User: My target is a bacterial acyl carrier protein: MTKKEFLEELSNAIQLDYTLREDQDLNEIEEYDSLALLSVSALFSEHFNLEIEGHVLRNCQNVSDLIALAKDHIKD

My starting binder is a nanobody: EVQLVESGGGLVQPGGSLTLSCAASGFTIRDFILAWYRQAPGKKRELVAGIDEGGSTNYMDSVKGRFTISRDNAKNSVYLQMNSLRAEDTAVYYCAAITFEPTYLEYWGQGTLVTVSS

Co-folded model of the target and the binder:
Amino acid sequence: MTKKEFLEELSNAIQLDYTLREDQDLNEIEEYDSLALLSVSALFSEHFNLEIEGHVLRNCQNVSDLIALAKDHIKD
Amino acid sequence: EVQLVESGGGLVQPGGSLTLSCAASGFTIRDFILAWYRQAPGKKRELVAGIDEGGSTNYMDSVKGRFTISRDNAKNSVYLQMNSLRAEDTAVYYCAAITFEPTYLEYWGQGTLVTVSS
């Protein structure tokens, strides 16, 4: 999966009407709430077979932190 | 003993309706996010709908306007009202209760089959 494809999948999972930027602050995104964590957890499990604990996802501050969690599965 | 028990599945014609119920025992749902997932034969399990402890909801795009998730903390239950059913909605539907704090926990039901066929 490319970084662009991951950002698109992530944006869809949290139900945004735009594609996230890599440098975006998650704390400023209202859609990144408890329900979004559920969808993001499902994304990691489904696409990467990675079981990411909820506190890890909640502690991410920037979209780049989410990319780093999946770095071994992302091209470029 | 923690349990989630789904009910209400069955055979229904396209355009029909079903209500799924999920009764929790051994814990209170009040502080949990509740969700319905589904898995069709040969497909990956997918999140259908979620509802948080405050009642905020989200839905997968293909079910928006057709499905409604609700919770009743007094009855310790979560529901999925499914309207305008389509063949692609055929799946085993699973109830889940999930919390991210203080630690990640998830509880799952055993599933109830919904078949949408003429």

Where does it sit on the target?

Advisor: It is modelled on a mostly helical surface, where the target's hydrophobic L35, L37 and L38 lie among polar and charged residues such as Q15, D33, S34 and R58. The nanobody's CDR1 meets target S34, CDR2 lies over L35, and CDR3 reaches L37, L38, G54 and R58. Numbering is sequential along each chain and follows no antibody scheme. All structures and effects here come from comparing computed models, and none is measured.

User: Binder E101, in CDR3, forms a salt bridge with target R58. Tell me if E101D compromises binding.

Advisor: No, binding is predicted to stay intact. Aspartate keeps the salt bridge, so the shorter acid apparently reaches far enough. The starting design remains the parent sequence, the best so far against which each variant is compared.

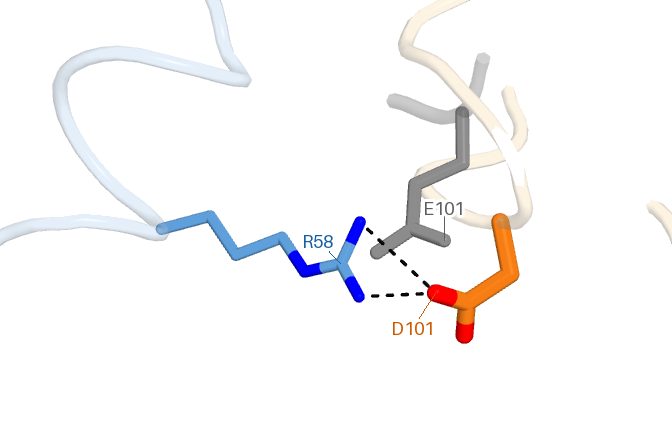
E101D beside target R58, with the old side chain in gray, the new one in orange and target residues in blue. Only one of the repeated predictions is pictured each time, with dashes for its possible hydrogen bonds; only those that persist from model to model count as bonds in the text.

User: Binder D52, in CDR2, rests against target L35. Does D52N improve binding to the target?

Advisor: No, the prediction is roughly neutral. N52 only grazes target D33 and L35, while binder K44 gains a hydrogen bond to the backbone of target S45. The amide seems to find no firm partner here, and the mutation is not kept.

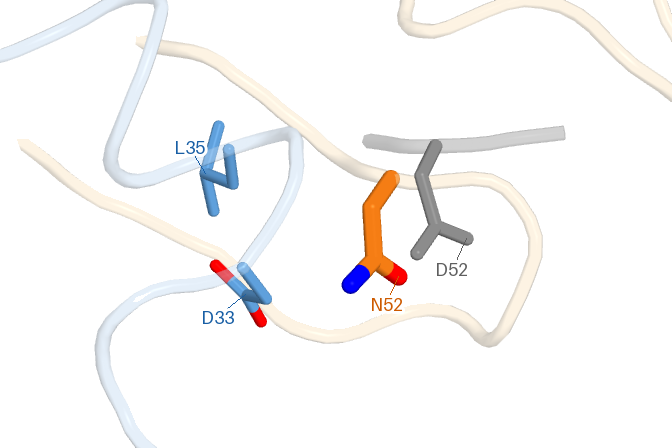
D52N with target D33 and L35.

User: Binder N58, also in CDR2, touches target L35. What happens to binding in the N58D variant?

Advisor: It likely stays put. D58 lies against target Q15 and L35 and hydrogen bonds to S39. The cost of partly burying a charge may cancel the added contacts. The parent sequence is unchanged.

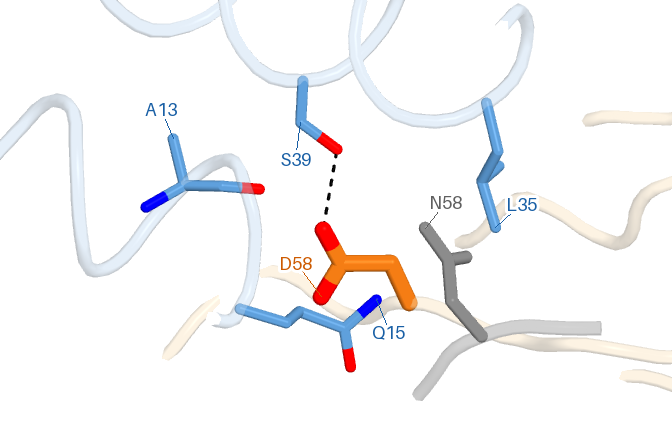
N58D among target A13, Q15, L35 and S39.

User: Binder G50, in CDR2, hardly contacts target L35. Would G50F hurt how this binder sticks to the target?

Advisor: Yes, it's predicted to hurt. The variant has no reliably modelled position on the target, so contacts can't explain the loss. A phenyl ring may simply not fit where glycine does. G50 stays.

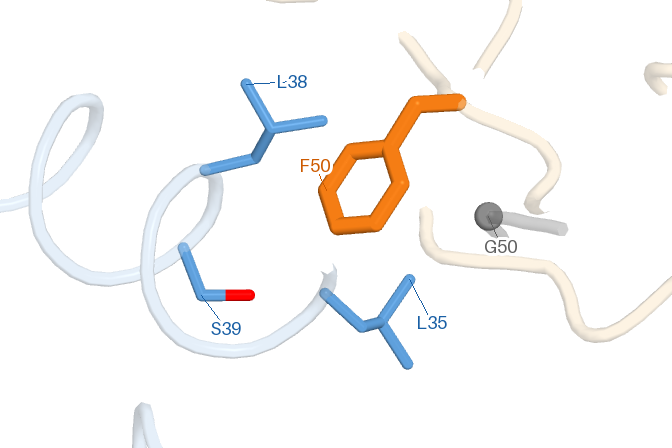
G50F with target L35, L38 and S39.

User: Quick question on binder D52, which leans on target L35: does D52E make the binder bind better?

Advisor: No, it's predicted to bind worse. This complex is also too uncertain to read contacts from. One possibility is that the longer acid crowds the target surface while retaining its negative charge. The mutation is dropped.

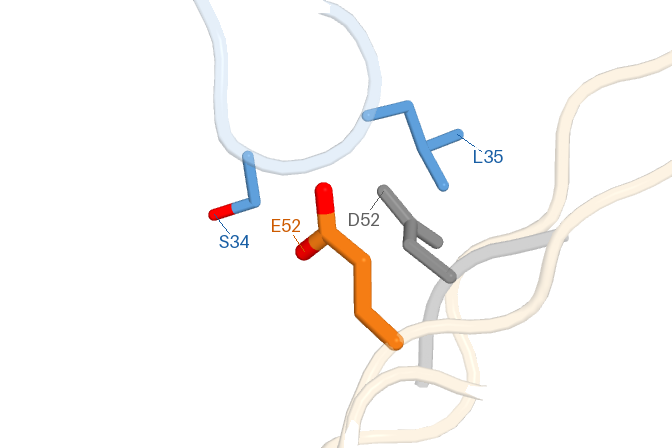
D52E next to target S34 and L35.

User: Binder Y104, in CDR3, sits against target G54. Tell me if Y104F compromises binding.

Advisor: No, predicted binding is intact. F104 just brushes target H55, and the even result suggests that the hydroxyl contributes little here. The parent sequence keeps tyrosine.

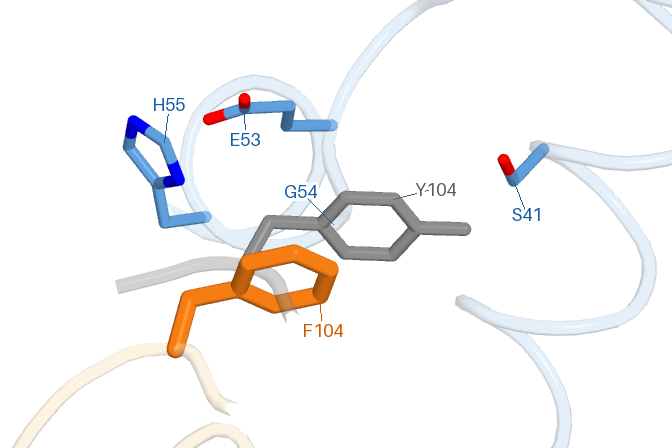
Y104F with target S41, E53, G54 and H55.

User: Binder T57, in CDR2, makes only glancing contact with target L35. Does T57M improve binding?

Advisor: No, it's computed to be roughly neutral. M57 skims target Q15 and L35, and binder K44 picks up a hydrogen bond to the backbone of target S45. The longer side chain probably finds little to bury itself against, and it is not carried forward.

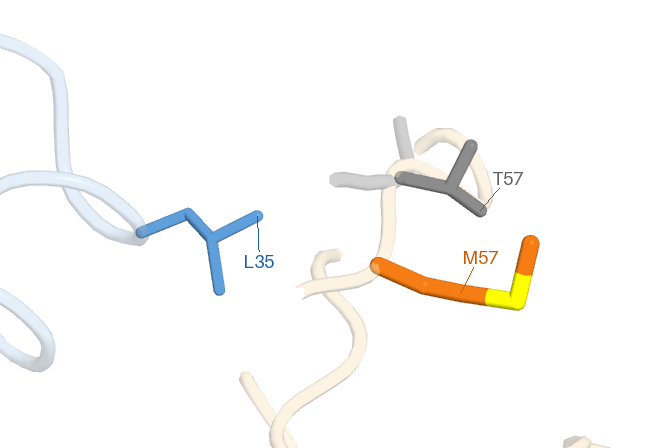
T57M near target L35.

User: What happens to binding with T57I, at that same position on the fringe of target L35?

Advisor: It likely stays where it is. Isoleucine also makes only faint contact with target Q15 and L35. Together with methionine, this suggests that extra hydrophobic bulk earns little here, so T57 remains.

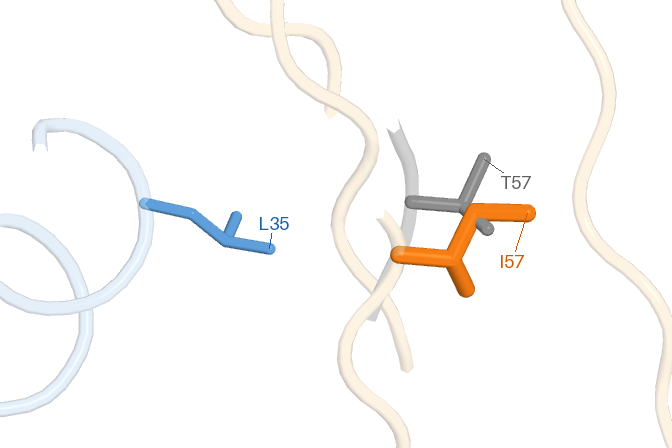
T57I near target L35.

User: Binder S56, in CDR2, scarcely reaches target L35. Would S56M hurt how the binder sticks?

Advisor: No, the prediction shows no real effect. M56 is still marginal to target L35, which may be why it adds nothing. Elsewhere, binder N58 gains a hydrogen bond to target Q15 and binder F100 meets target H55, without a net benefit. The parent sequence stands.

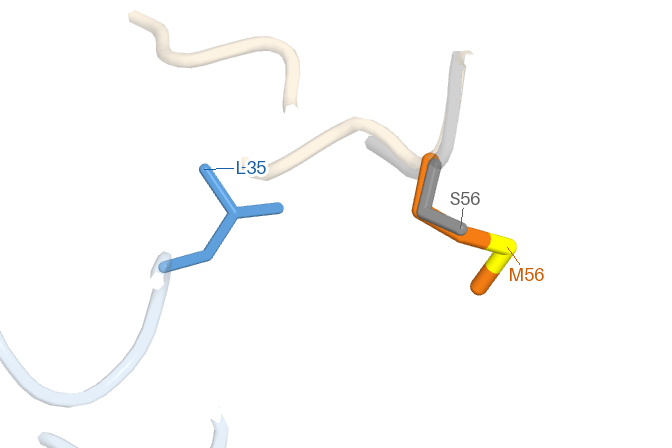
S56M alongside target L35.

User: Staying with S56 and its light touch on target L35, does S56R make the binder bind better?

Advisor: Yes, predicted binding goes up. R56 forms a salt bridge with target D33, hydrogen bonds to the backbone of I14 and lies along L35. Binder I33 also gains contact with target L35, binder L47 with target A42, and binder K44 bonds to the backbone of target S45.

Arginine probably suits this spot because its long stem covers the leucine while its positive tip reaches the acid, a pairing methionine cannot offer. S56R joins the parent sequence.

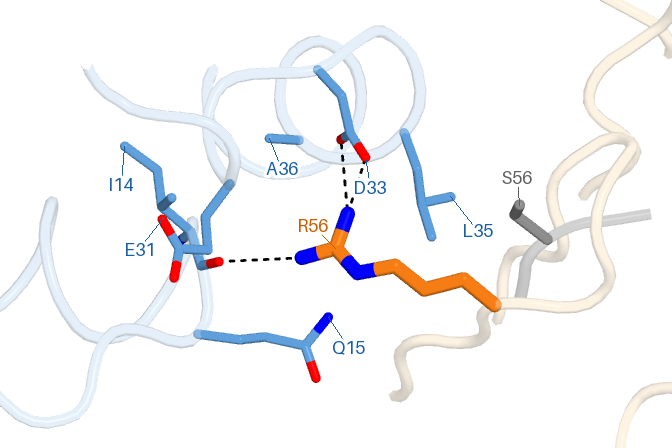
S56R among target I14, Q15, E31, D33, L35 and A36.

User: Binder R56 now engages target I14, D33 and L35. Tell me if R56N compromises binding.

Advisor: Yes, binding is predicted to suffer. N56 retains only a slight contact with target L35, and the backbone of binder T57 loses a hydrogen bond to target Q15. A short, neutral amide apparently cannot replace arginine's reach and charge, so R56 stays.

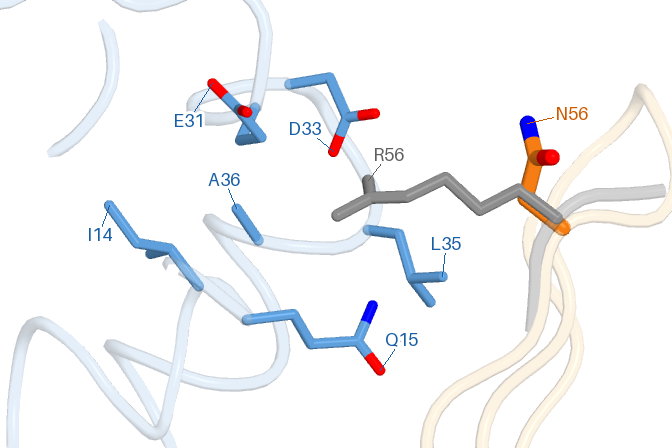
R56N among target I14, Q15, E31, D33, L35 and A36.

User: Binder I33, in CDR1, nestles against target S34, L35 and L38. Does I33V improve binding to the target?

Advisor: Yes, it's predicted to. V33 touches the same residues, and binder R56 gains a hydrogen bond to the backbone of target E31. The local contacts don't explain the gain, though a smaller side chain may let the neighboring loops settle better. The parent sequence becomes I33V+S56R.

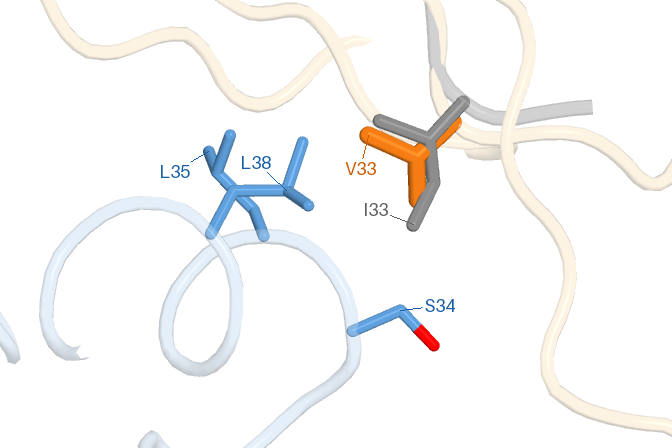
I33V against target S34, L35 and L38.

User: In this parent sequence, binder D52 lies close to target D33, another negative charge. What happens to binding with D52N now?

Advisor: It likely goes up, by a large predicted margin. N52 hydrogen bonds to target D33. Binder E53 also gains a hydrogen bond to target S34, and binder R56 to target Q15.

The probable reason is that an amide of similar size turns repulsion into attraction. The same mutation is neutral in the starting design, so its value seems to depend on how the loop sits with R56 and V33 present, although their roles aren't separated. The parent sequence becomes I33V+D52N+S56R.

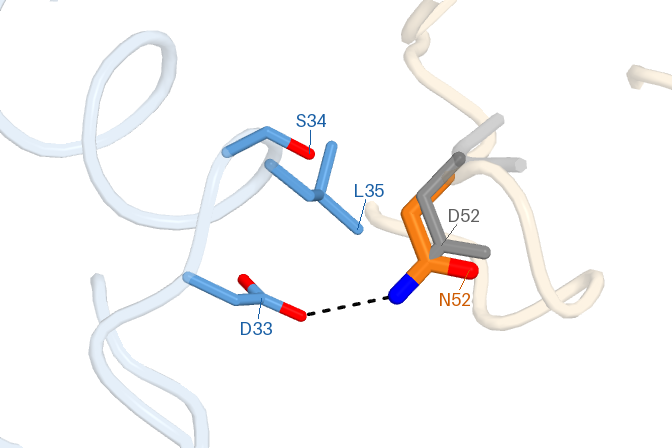
D52N with target D33, S34 and L35.

User: Binder Y104 now rests on target H55. Would Y104R hurt how the binder sticks?

Advisor: Yes, it's predicted to hurt badly. R104 only grazes target E53 and G54, and binder F100 loses its packing against target H55 and R58. Since phenylalanine is tolerated in the starting design, an aromatic ring here may help hold CDR3 in place. Y104 is retained.

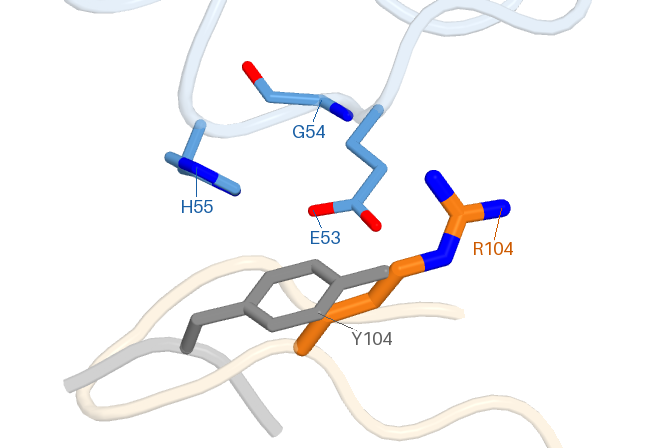
Y104R beside target E53, G54 and H55.

User: Binder N58 now hydrogen bonds to target S39 and the backbone of A13, and contacts Q15 and L35. Quick question: does N58Y make it bind better?

Advisor: No, predicted binding stays about the same. Y58 lies against target L35 and S39 without those hydrogen bonds, and binder R56 loses its bond to target Q15. Ring packing may make up for the lost polar contacts. The parent sequence keeps N58.

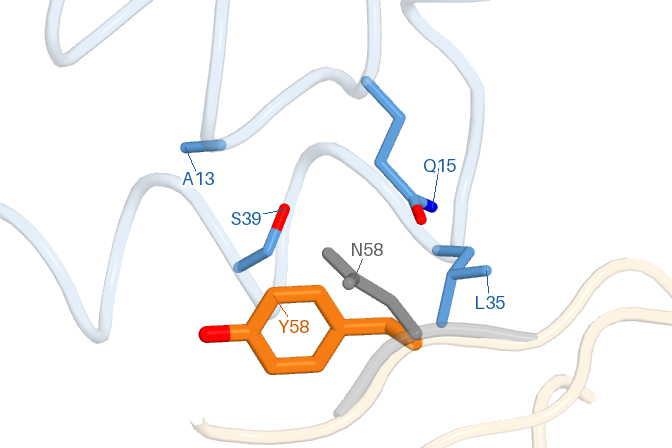
N58Y among target A13, Q15, L35 and S39.

User: Binder F100, in CDR3, is tucked against target S34, L37, G54, H55 and R58. Tell me if F100Q compromises binding.

Advisor: Yes, it's expected to weaken binding. Q100 keeps only the packing with target L37 and R58. A flexible polar chain probably fills this space less well than a broad hydrophobic ring, so F100 stays.

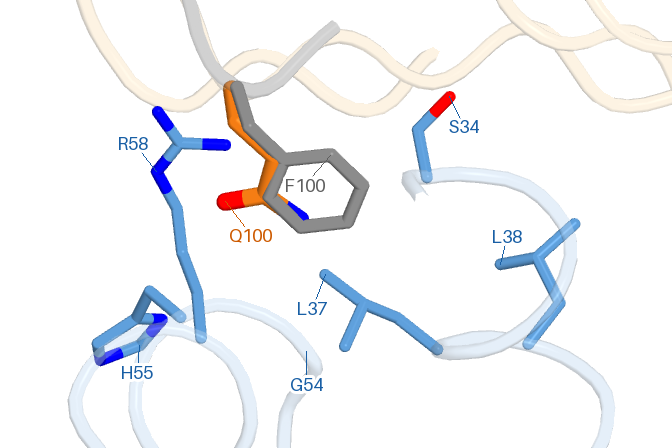
F100Q with target S34, L37, L38, G54, H55 and R58.

User: Does F100S, replacing that same ring between target L37 and H55, improve binding?

Advisor: No, it makes predicted binding far worse. S100 hydrogen bonds to target S34, touches target R58 and bonds to it through its own backbone. The backbone of binder P102 also bonds to target R58, and binder N52 and Y104 gain contact with target L35 and G54, respectively. Binder E53 loses its bond to target S34. The new contacts apparently cannot repay the loss of the ring's bulk, and the mutation is dropped.

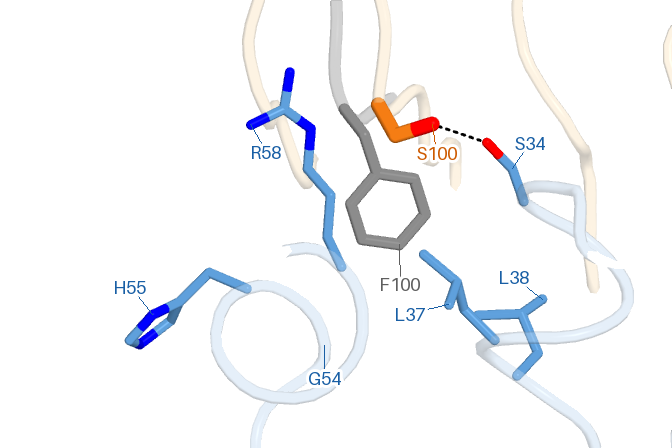
F100S with target S34, L37, L38, G54, H55 and R58.

User: Which variant comes out best overall?

Advisor: I33V+D52N+S56R, which has a confidently modelled interface and is predicted to bind far better than the start. Its sequence is: EVQLVESGGGLVQPGGSLTLSCAASGFTIRDFVLAWYRQAPGKKRELVAGINEGGRTNYMDSVKGRFTISRDNAKNSVYLQMNSLRAEDTAVYYCAAITFEPTYLEYWGQGTLVTVSS

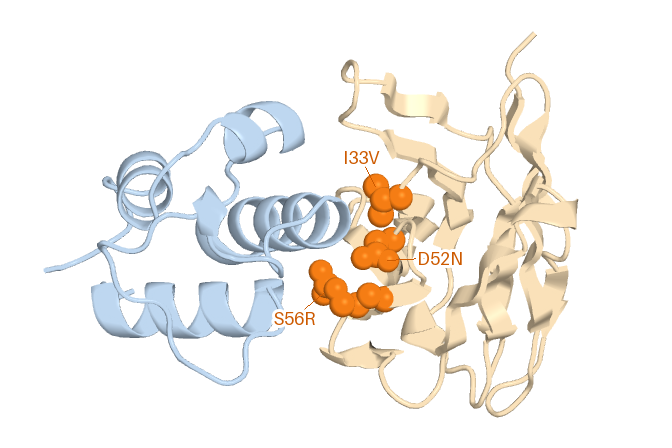
The whole final complex, with the target in pale blue, the binder in pale orange and the side chains of I33V+D52N+S56R as orange spheres.

User: So what does this target want from a binder?

Advisor: The predictions favor hydrophobic cover for the target's leucines, with complementary polar groups around D33. In the binder's CDR2, that means a long, positive arginine at 56 and, alongside it, a neutral asparagine at 52. Binder position 33 does better with valine than isoleucine, and joins L47 and I98 over target L38.

In CDR3, they favor phenylalanine at 100 and an aromatic ring at 104, while either acid at 101 pairs with target R58. Binder K44, E53, N58 and the T57 backbone add polar contacts, though the substitutions tried at 57 and 58 make little difference.

The predictions argue against a bulky ring at binder position 50, an acid at 52 next to target D33, a short neutral residue at 56, and polar or charged replacements for the rings at 100 and 104.